User: A loop phenylalanine stands out in this site on the NERD domain-containing protein from Lactobacillus crispatus, and I have an 82-residue minibinder modelled against it.

Target: MKRKLSILIKELRNERELPKIKERILEKGKRPVGINKDFGKDMRTKYLIDNEKKIPHEIDLFYKKDDTLIIYDLKDYEIPFSLAALSKVKKKLNGEAGKLLRLKKLILENIDCFIEAIGFEFNKVNVGILLTRDINNVSNACGVDVLAIQEFNDHIGEYI

Starting binder: QSTLIQNAEKQVLDLADITEVLKKVKSKKEIRMVADKQKGQTQMWHKALDAEAAQNPEDAAEVERIKAQMLQNLARMEALLQ

The predicted pose of the binder on its target:
């Protein structure tokens, strides 16, 4: 197996979770929503992203809420059973939040390009992180919402 | 329901998923490394679940069921090393 085993396990879990989330969003009404959007397939958005360091080409989940593009990355961290392990999770979340905030800025600065690539109009962008496991004391990272999938599902009307 | 118990039920399913991926792995060394990590994680889960049951006796039966399911799935994972 050429790829790291942990990456394959994470991909398997994402492949099961993201379609379920999309289905739950659509159950609450028809709206623009998608999973595994690869901006690297559009030449203009690929060019813009390639000029930014540490911005991924793909986002896990997106949907339209009013005039806002909502973006979530899904993260599958192991439950931290120590303060040291929790601190490591918080550091990872802060790094991922930084990447998402850079993506948000890039989208807003090039909004017409991203509107065309994603297929619907918007004039605001919100970015967040969904956790496959509920981890205490990590509910916000640098102005980016961090929530468990269970909280998203239980209070879905508040988020969509 | 307790957040710990909800996460523990997800961990039971995750152990099954890991085992399914490991069936495609040819290296016994790689399988052993993953199984050893999951064995250590299962021990930590058991300690946390025991503490939860001690503080919430009404959950004790569910905690014991989840602990048993973790051991069963860990045993299936370790069987790949045979």
């Amino acid at each position: 197996m050429k790829r790291k085993l942990s990456i394959l396990i994470k991909e398997l879990r994402n492949e099961r979770e993201l379609p379920k989330i999309k289905e739950r969003i659509l159950e609450k009404g028809k709206r623009p929503v998608g999973i595994n959007k690869d901006f690297g397939k559009d030449m203009r958005t690929k060019y813009l992203i390639d000029n930014e360091k540490k911005i991924p080409h793909e986002i896990d989940l997106f949907y339209k809420k009013d005039d806002t593009l909502i973006i979530y990355d899904l993260k599958d961290y192991e439950i931290p059973f120590s303060l040291a392990a929790l601190s490591k999770v918080k550091k990872k979340l802060n790094g991922e939040a930084g990447k998402l905030l850079r993506l948000k800025k890039l989208i807003l600065e090039n909004i017409d390009c991203f509107i065309e690539a994603i297929g619907f109009e918007f004039n605001k962008v919100n970015v967040g992180i969904l956790l496959t496991r509920d981890i205490n004391n990590v509910s916000n990272a640098c102005g980016v919402d961090v929530l468990a999938i269970q909280e998203f599902n239980d209070h879905i009307g508040e988020y969509i | 329901q307790s957040t710990l118990i909800q996460n523990a039920e997800k961990q039971v399913l995750d152990l099954a998923d890991i085992t399914e991926v490991l069936k495609k792995v040819k290296s016994k060394k790689e399988i052993r490394m993953v199984a050893d990590k999951q064995k250590g994680q299962t021990q930590m889960w058991h300690k946390a679940l025991d503490a939860e049951a001690a503080q919430n006796p009404e959950d004790a039966a569910e905690v014991e069921r989840i602990k048993a399911q973790m051991l069963q799935n860990l045993a299936r994972m370790e069987a790949l090393l045979q």

How do they meet?

Model: The binder's second helix rests on that phenylalanine, the target's Phe81, while its first helix runs past the target's Arg13, Arg16 and Arg133. All structures and outcomes here are computed rather than measured, so real binding may differ.

User: Evaluate a candidate with lysine 10 to asparagine, valine 25 to lysine and glutamate 52 to tyrosine. First-helix Lys10 hydrogen-bonds to the target's Thr132 backbone, loop residue Val25 touches target Leu5, and second-helix Glu52 has no steady partner.

Model: It probably underperforms the start, which remains our working design. The model cannot place it confidently, so contacts do not reveal which mutation is responsible.

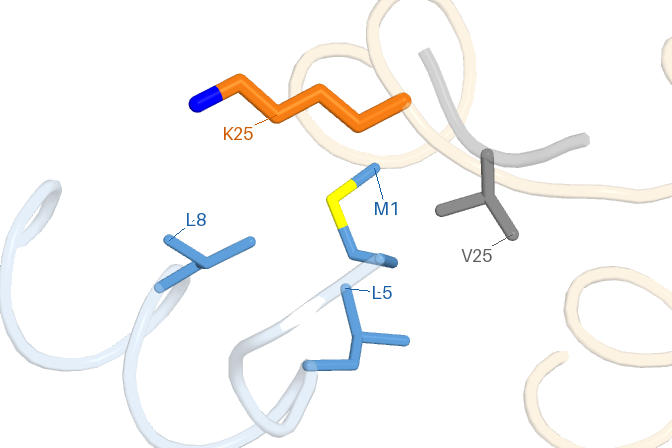
Valine 25 to lysine, with the old side chain gray, the new one orange, and target Met1, Leu5 and Leu8 blue. Each close-up shows one of several predicted models, with close polar atoms joined by dashes; a bond that most other predictions lack is treated as absent in the text.

User: True or false: lysine 10 to asparagine alone, replacing the partner of target Thr132, leaves predicted binding about equal.

Model: False; it is predicted to bind worse, again without a reliable placement. Asparagine may be too short to stand in for lysine.

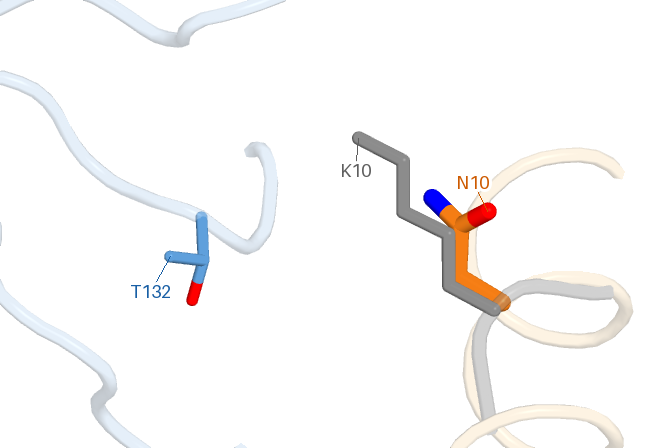
Lysine 10 to asparagine, beside target Thr132.

User: Do aspartate 14 to histidine, glutamine 41 to leucine and methionine 44 to glutamate compromise binding? First-helix Asp14 forms salt bridges with target Arg13 and Arg133. On the second helix, Gln41 grazes target Glu78 and Phe81, and Met44 lies against that same ring.

Model: No, they are a predicted improvement, and all three enter the working design. His14 hydrogen-bonds to both arginines and packs against target Ile79 and Arg133, while Leu41 and Glu44 keep their predecessors' contacts. The binder shifts: its Leu4 meets target Phe81 and its Gln6 and Asn7 engage target Asn136, while its Thr3 and Asn7 leave target Asp134 and its Gln11 releases target Arg133. This seating may help, but no single mutation can take the credit.

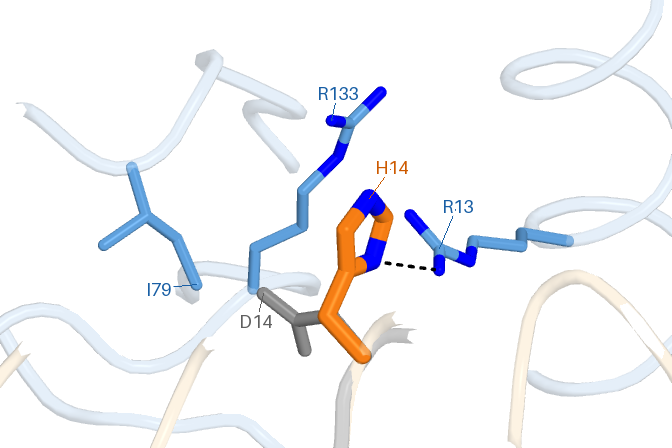
Aspartate 14 to histidine near target Arg13, Ile79 and Arg133, with the old binder laid onto the new pose.

User: What is the expected effect of asparagine 7 to phenylalanine, aspartate 17 to arginine and glutamate 44 to leucine? Asn7 touches target Ile79 and bonds to the target's Asn136 backbone, Asp17 pairs with target Arg13 and Arg16, and Glu44 touches target Phe81.

Model: They are expected to diminish binding greatly. Phe7 nestles among target Ile79, Pro80, Leu86, Ile135 and Asn136, and Leu44 stays on target Phe81, but Arg17 only brushes target Thr132. Losing the backbone bond and salt bridges, while bringing positive charge toward arginines, plausibly outweighs the added packing.

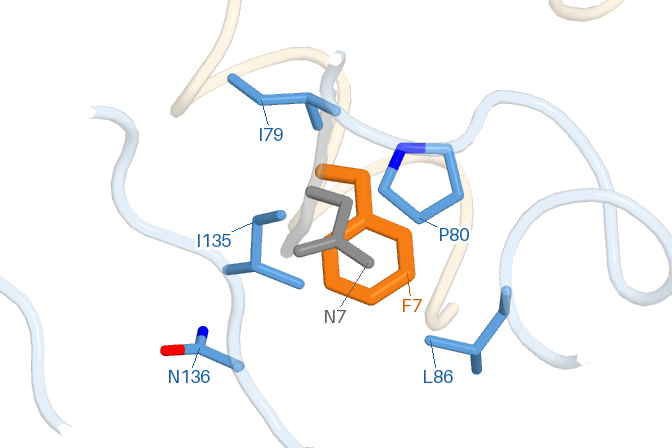
Asparagine 7 to phenylalanine, among target Ile79, Pro80, Leu86, Ile135 and Asn136.

User: Evaluate histidine 14 to glutamate. His14 hydrogen-bonds to target Arg13 and Arg133 and touches target Ile79.

Model: It probably outperforms the working design, and replaces it. Glu14 forms salt bridges with both arginines and retains the packing on target Ile79 and Arg133. That attraction seems to outweigh repulsion from the target's nearby Asp76.

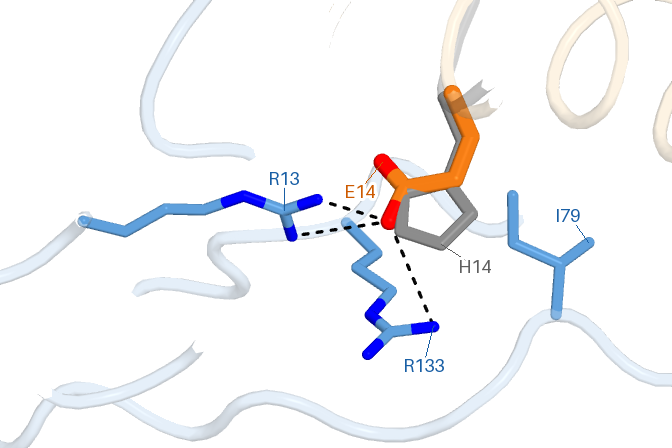
Histidine 14 to glutamate, with target Arg13, Ile79 and Arg133.

User: Second-helix Lys37 forms a salt bridge with target Glu78. True or false: lysine 37 to tyrosine leaves predicted binding about equal.

Model: False; it is predicted to bind better, and is carried forward. Tyr37 both hydrogen-bonds to target Glu78 and lies against it. The ring's packing may more than repay the lost charge pair.

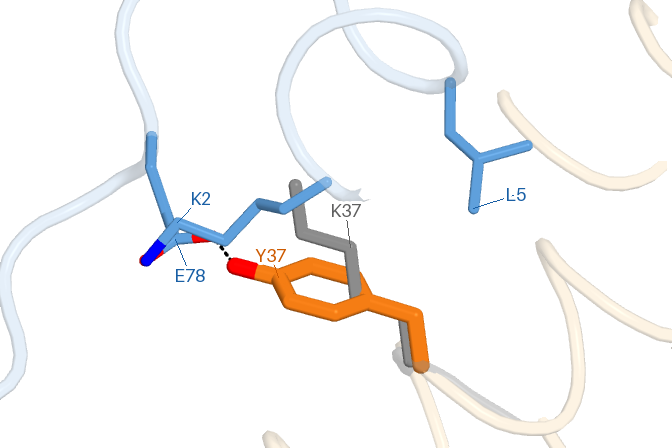
Lysine 37 to tyrosine, with target Lys2, Leu5 and Glu78.

User: Do lysine 10 to threonine, glutamate 30 to glutamine and glutamate 44 to asparagine compromise binding? Lys10 now forms a salt bridge with target Asp134, Glu30 touches target Leu8, and Glu44 touches target Phe81.

Model: Yes, severely, according to the prediction. No dependable arrangement emerges. Removing the lysine's charge is one possible cause, but the mutations cannot be separated here.

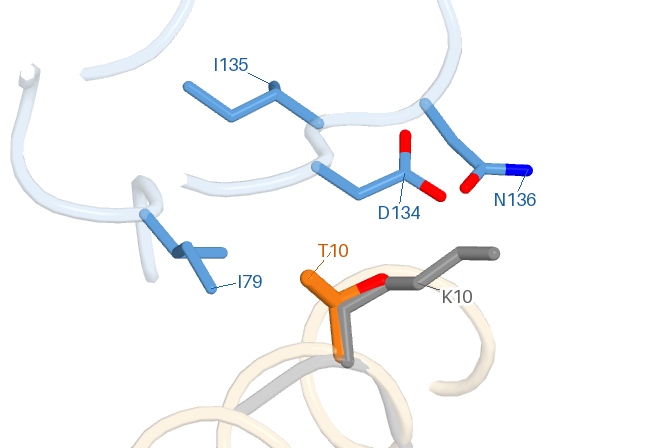
Lysine 10 to threonine, overlaid on the earlier pose beside target Ile79, Asp134, Ile135 and Asn136.

User: What should I expect from glutamate 14 to aspartate, leucine 41 to arginine and glutamate 44 to leucine? Glu14 bridges target Arg13 and Arg133, Leu41 rests on target Glu78 and Phe81, and Glu44 shares that ring.

Model: Expect much weaker binding. Asp14 pairs with target Arg13, Arg16 and Arg133 but misses target Ile79. Arg41 adds a bond to the target's Ile79 backbone, and Leu44 keeps the ring contact. The binder slides, regaining starting contacts with target Thr132 and Asp134 while its Thr3, Leu4 and Gln6 lose interactions with target Asn137, Phe81 and Asn136. The extra polar bonds apparently cannot compensate.

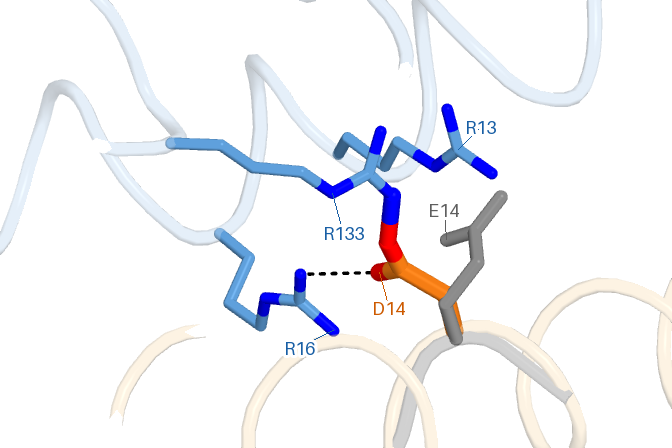
Glutamate 14 to aspartate near target Arg13, Arg16 and Arg133, with the old binder laid onto the new pose.

User: Evaluate glutamate 14 to aspartate by itself. Besides its salt bridges, Glu14 packs against target Ile79 and Arg133.

Model: It probably underperforms the working design by a wide margin, and its placement is uncertain. The charge is unchanged and the side chain just one carbon shorter, suggesting that reach matters here.

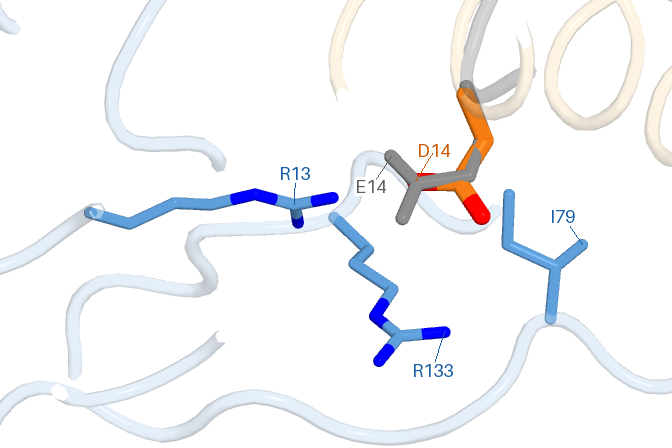
Glutamate 14 to aspartate, overlaid on the earlier pose beside target Arg13, Ile79 and Arg133.

User: Leu4, early in the binder's first helix, leans on target Phe81. True or false: leucine 4 to threonine leaves predicted binding about equal.

Model: False; predicted binding is far worse, with no convincing fit. Smaller and more polar, threonine probably covers the aromatic ring poorly.

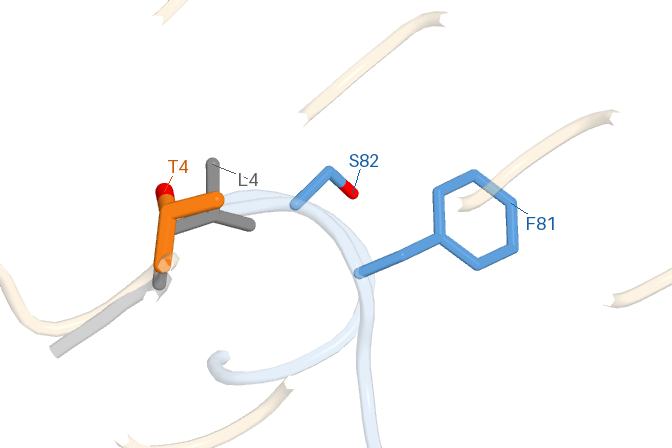
Leucine 4 to threonine, overlaid on the earlier pose beside target Phe81 and Ser82.

User: Do threonine 3 to histidine, lysine 10 to tyrosine and methionine 33 to phenylalanine compromise binding? Thr3 hydrogen-bonds to target Asn137, Lys10 pairs with target Asp134, and Met33 touches target Leu5.

Model: Yes, modelled binding suffers badly. The bulky rings or the missing positive charge could be responsible, but without a trustworthy complex the cause stays open.

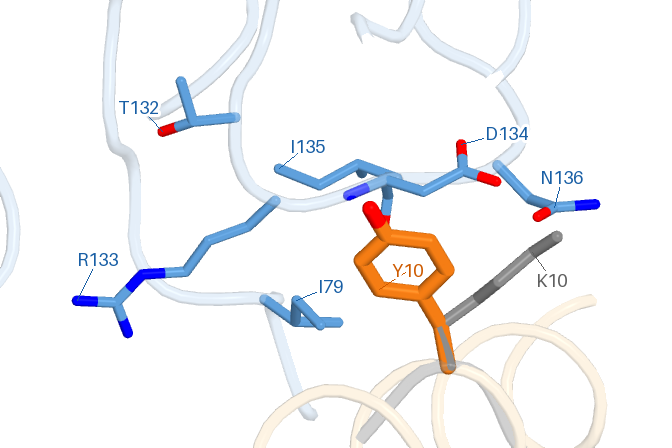
Lysine 10 to tyrosine, overlaid on the earlier pose beside target Ile79 and Thr132 through Asn136.

User: What is the expected effect of valine 21 to phenylalanine? First-helix Val21 sits against target Leu12.

Model: It is expected to diminish binding. Phe21 touches target Ile9, Leu12, Arg13 and Arg16, but the binder's Glu30 loses target Leu8. The ring may disturb the fit along this target helix despite touching more of it.

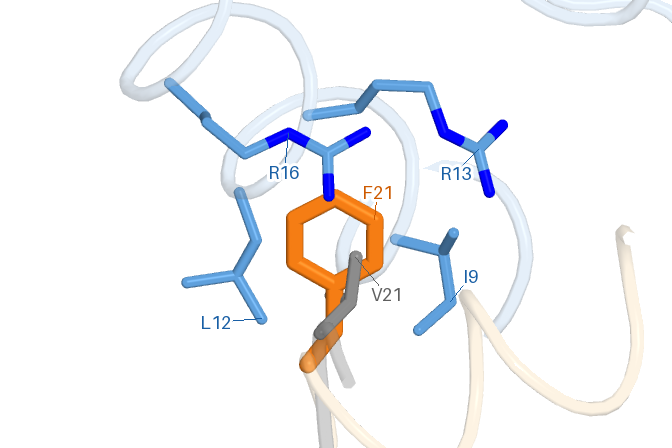
Valine 21 to phenylalanine, against target Ile9, Leu12, Arg13 and Arg16.

User: Evaluate glutamine 6 to asparagine. First-helix Gln6 touches target Asn136 and hydrogen-bonds to it.

Model: This candidate probably matches the working design, which keeps Gln6. Asn6 retains the contact without the hydrogen bond, and the binder's Lys10 picks up target Ile135. Either the bond contributes little or the new contact offsets it.

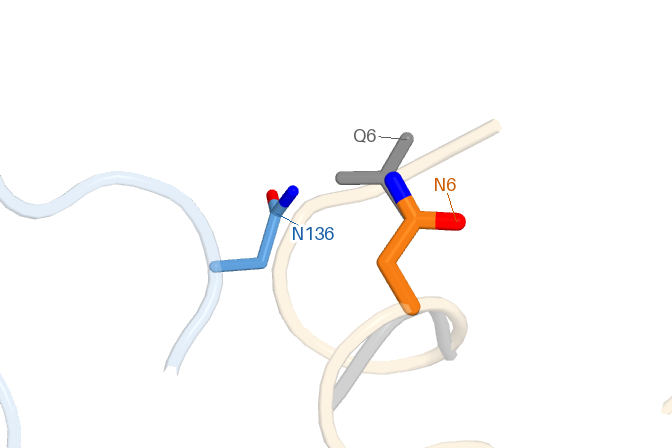
Glutamine 6 to asparagine, beside target Asn136.

User: Take asparagine 7 to histidine, glutamate 14 to methionine and isoleucine 18 to glutamine. Asn7 bonds to the target's Asn136 backbone, Glu14 bridges target Arg13 and Arg133, and Ile18 skims target Ile9 and Arg13. True or false: predicted binding stays about equal.

Model: False; it is computed to be far worse, with no well-defined placement. Methionine offers length but cannot form salt bridges, which may contribute, though the other mutations could too.

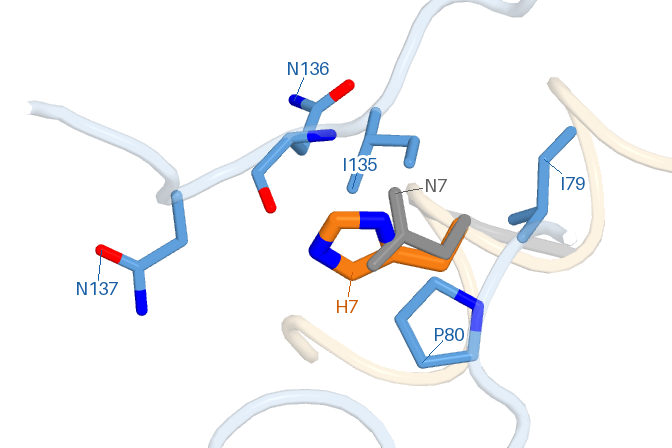
Asparagine 7 to histidine, overlaid on the earlier pose beside target Ile79, Pro80, Ile135, Asn136 and Asn137.

User: Does lysine 10 to arginine compromise binding? Lys10 lies against target Asp134 and pairs with its charge.

Model: Yes, the predicted loss is large, and the model cannot seat this candidate reliably. Charge alone seems insufficient; arginine's broad, flat tip may not fit where lysine's does.

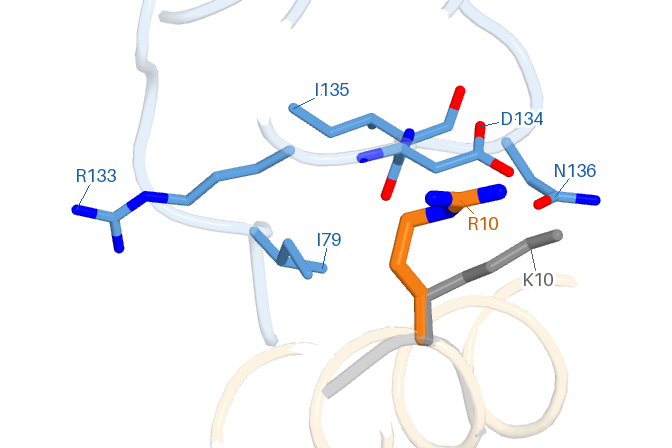
Lysine 10 to arginine, overlaid on the earlier pose beside target Ile79 and Arg133 through Asn136.

User: Which design is best overall?

Model: The working design with Glu14, Tyr37, Leu41 and Glu44, which has a confidently modelled interface and is predicted to bind far better than the start.

Final binder: QSTLIQNAEKQVLELADITEVLKKVKSKKEIRMVADYQKGLTQEWHKALDAEAAQNPEDAAEVERIKAQMLQNLARMEALLQ

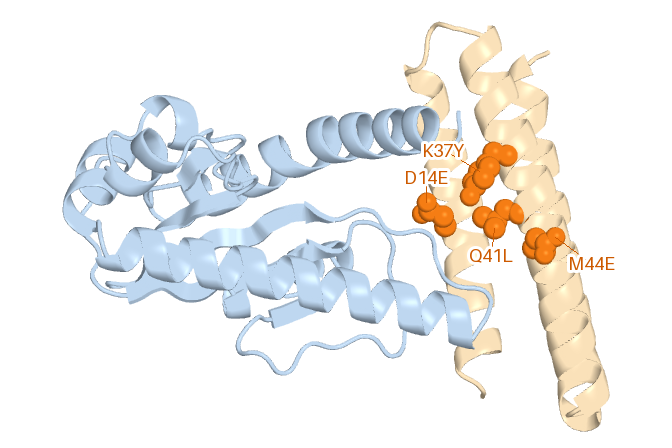
The final complex, with the target pale blue, the binder pale orange, and side chains that differ from the start as orange spheres.

User: What does this target want from a binder?

Model: The predictions favor acidic residues facing its arginines: glutamate at binder position 14, long enough to bridge target Arg13 and Arg133 while touching target Ile79. They also favor lysine at 10 for target Asp134, hydrophobic leucine at 4 for target Phe81, tyrosine at 37 for target Glu78, and compact valine at 21 for target Leu12.

Other modelled contacts lack individual tests. The binder's Leu41, Glu44, Trp45 and Ala48 surround target Phe81, its Asp17 pairs with target Arg13 and Arg16, its Thr3 and Asn7 bond to target Asn137 and Asn136, and its Met33 and Val34 cover target Leu5.

Binder position 6 appears to accept either amide. The predictions argue against shortening Glu14, putting threonine at 4, placing a bulky ring at 21, or replacing Lys10, even with a residue of the same charge.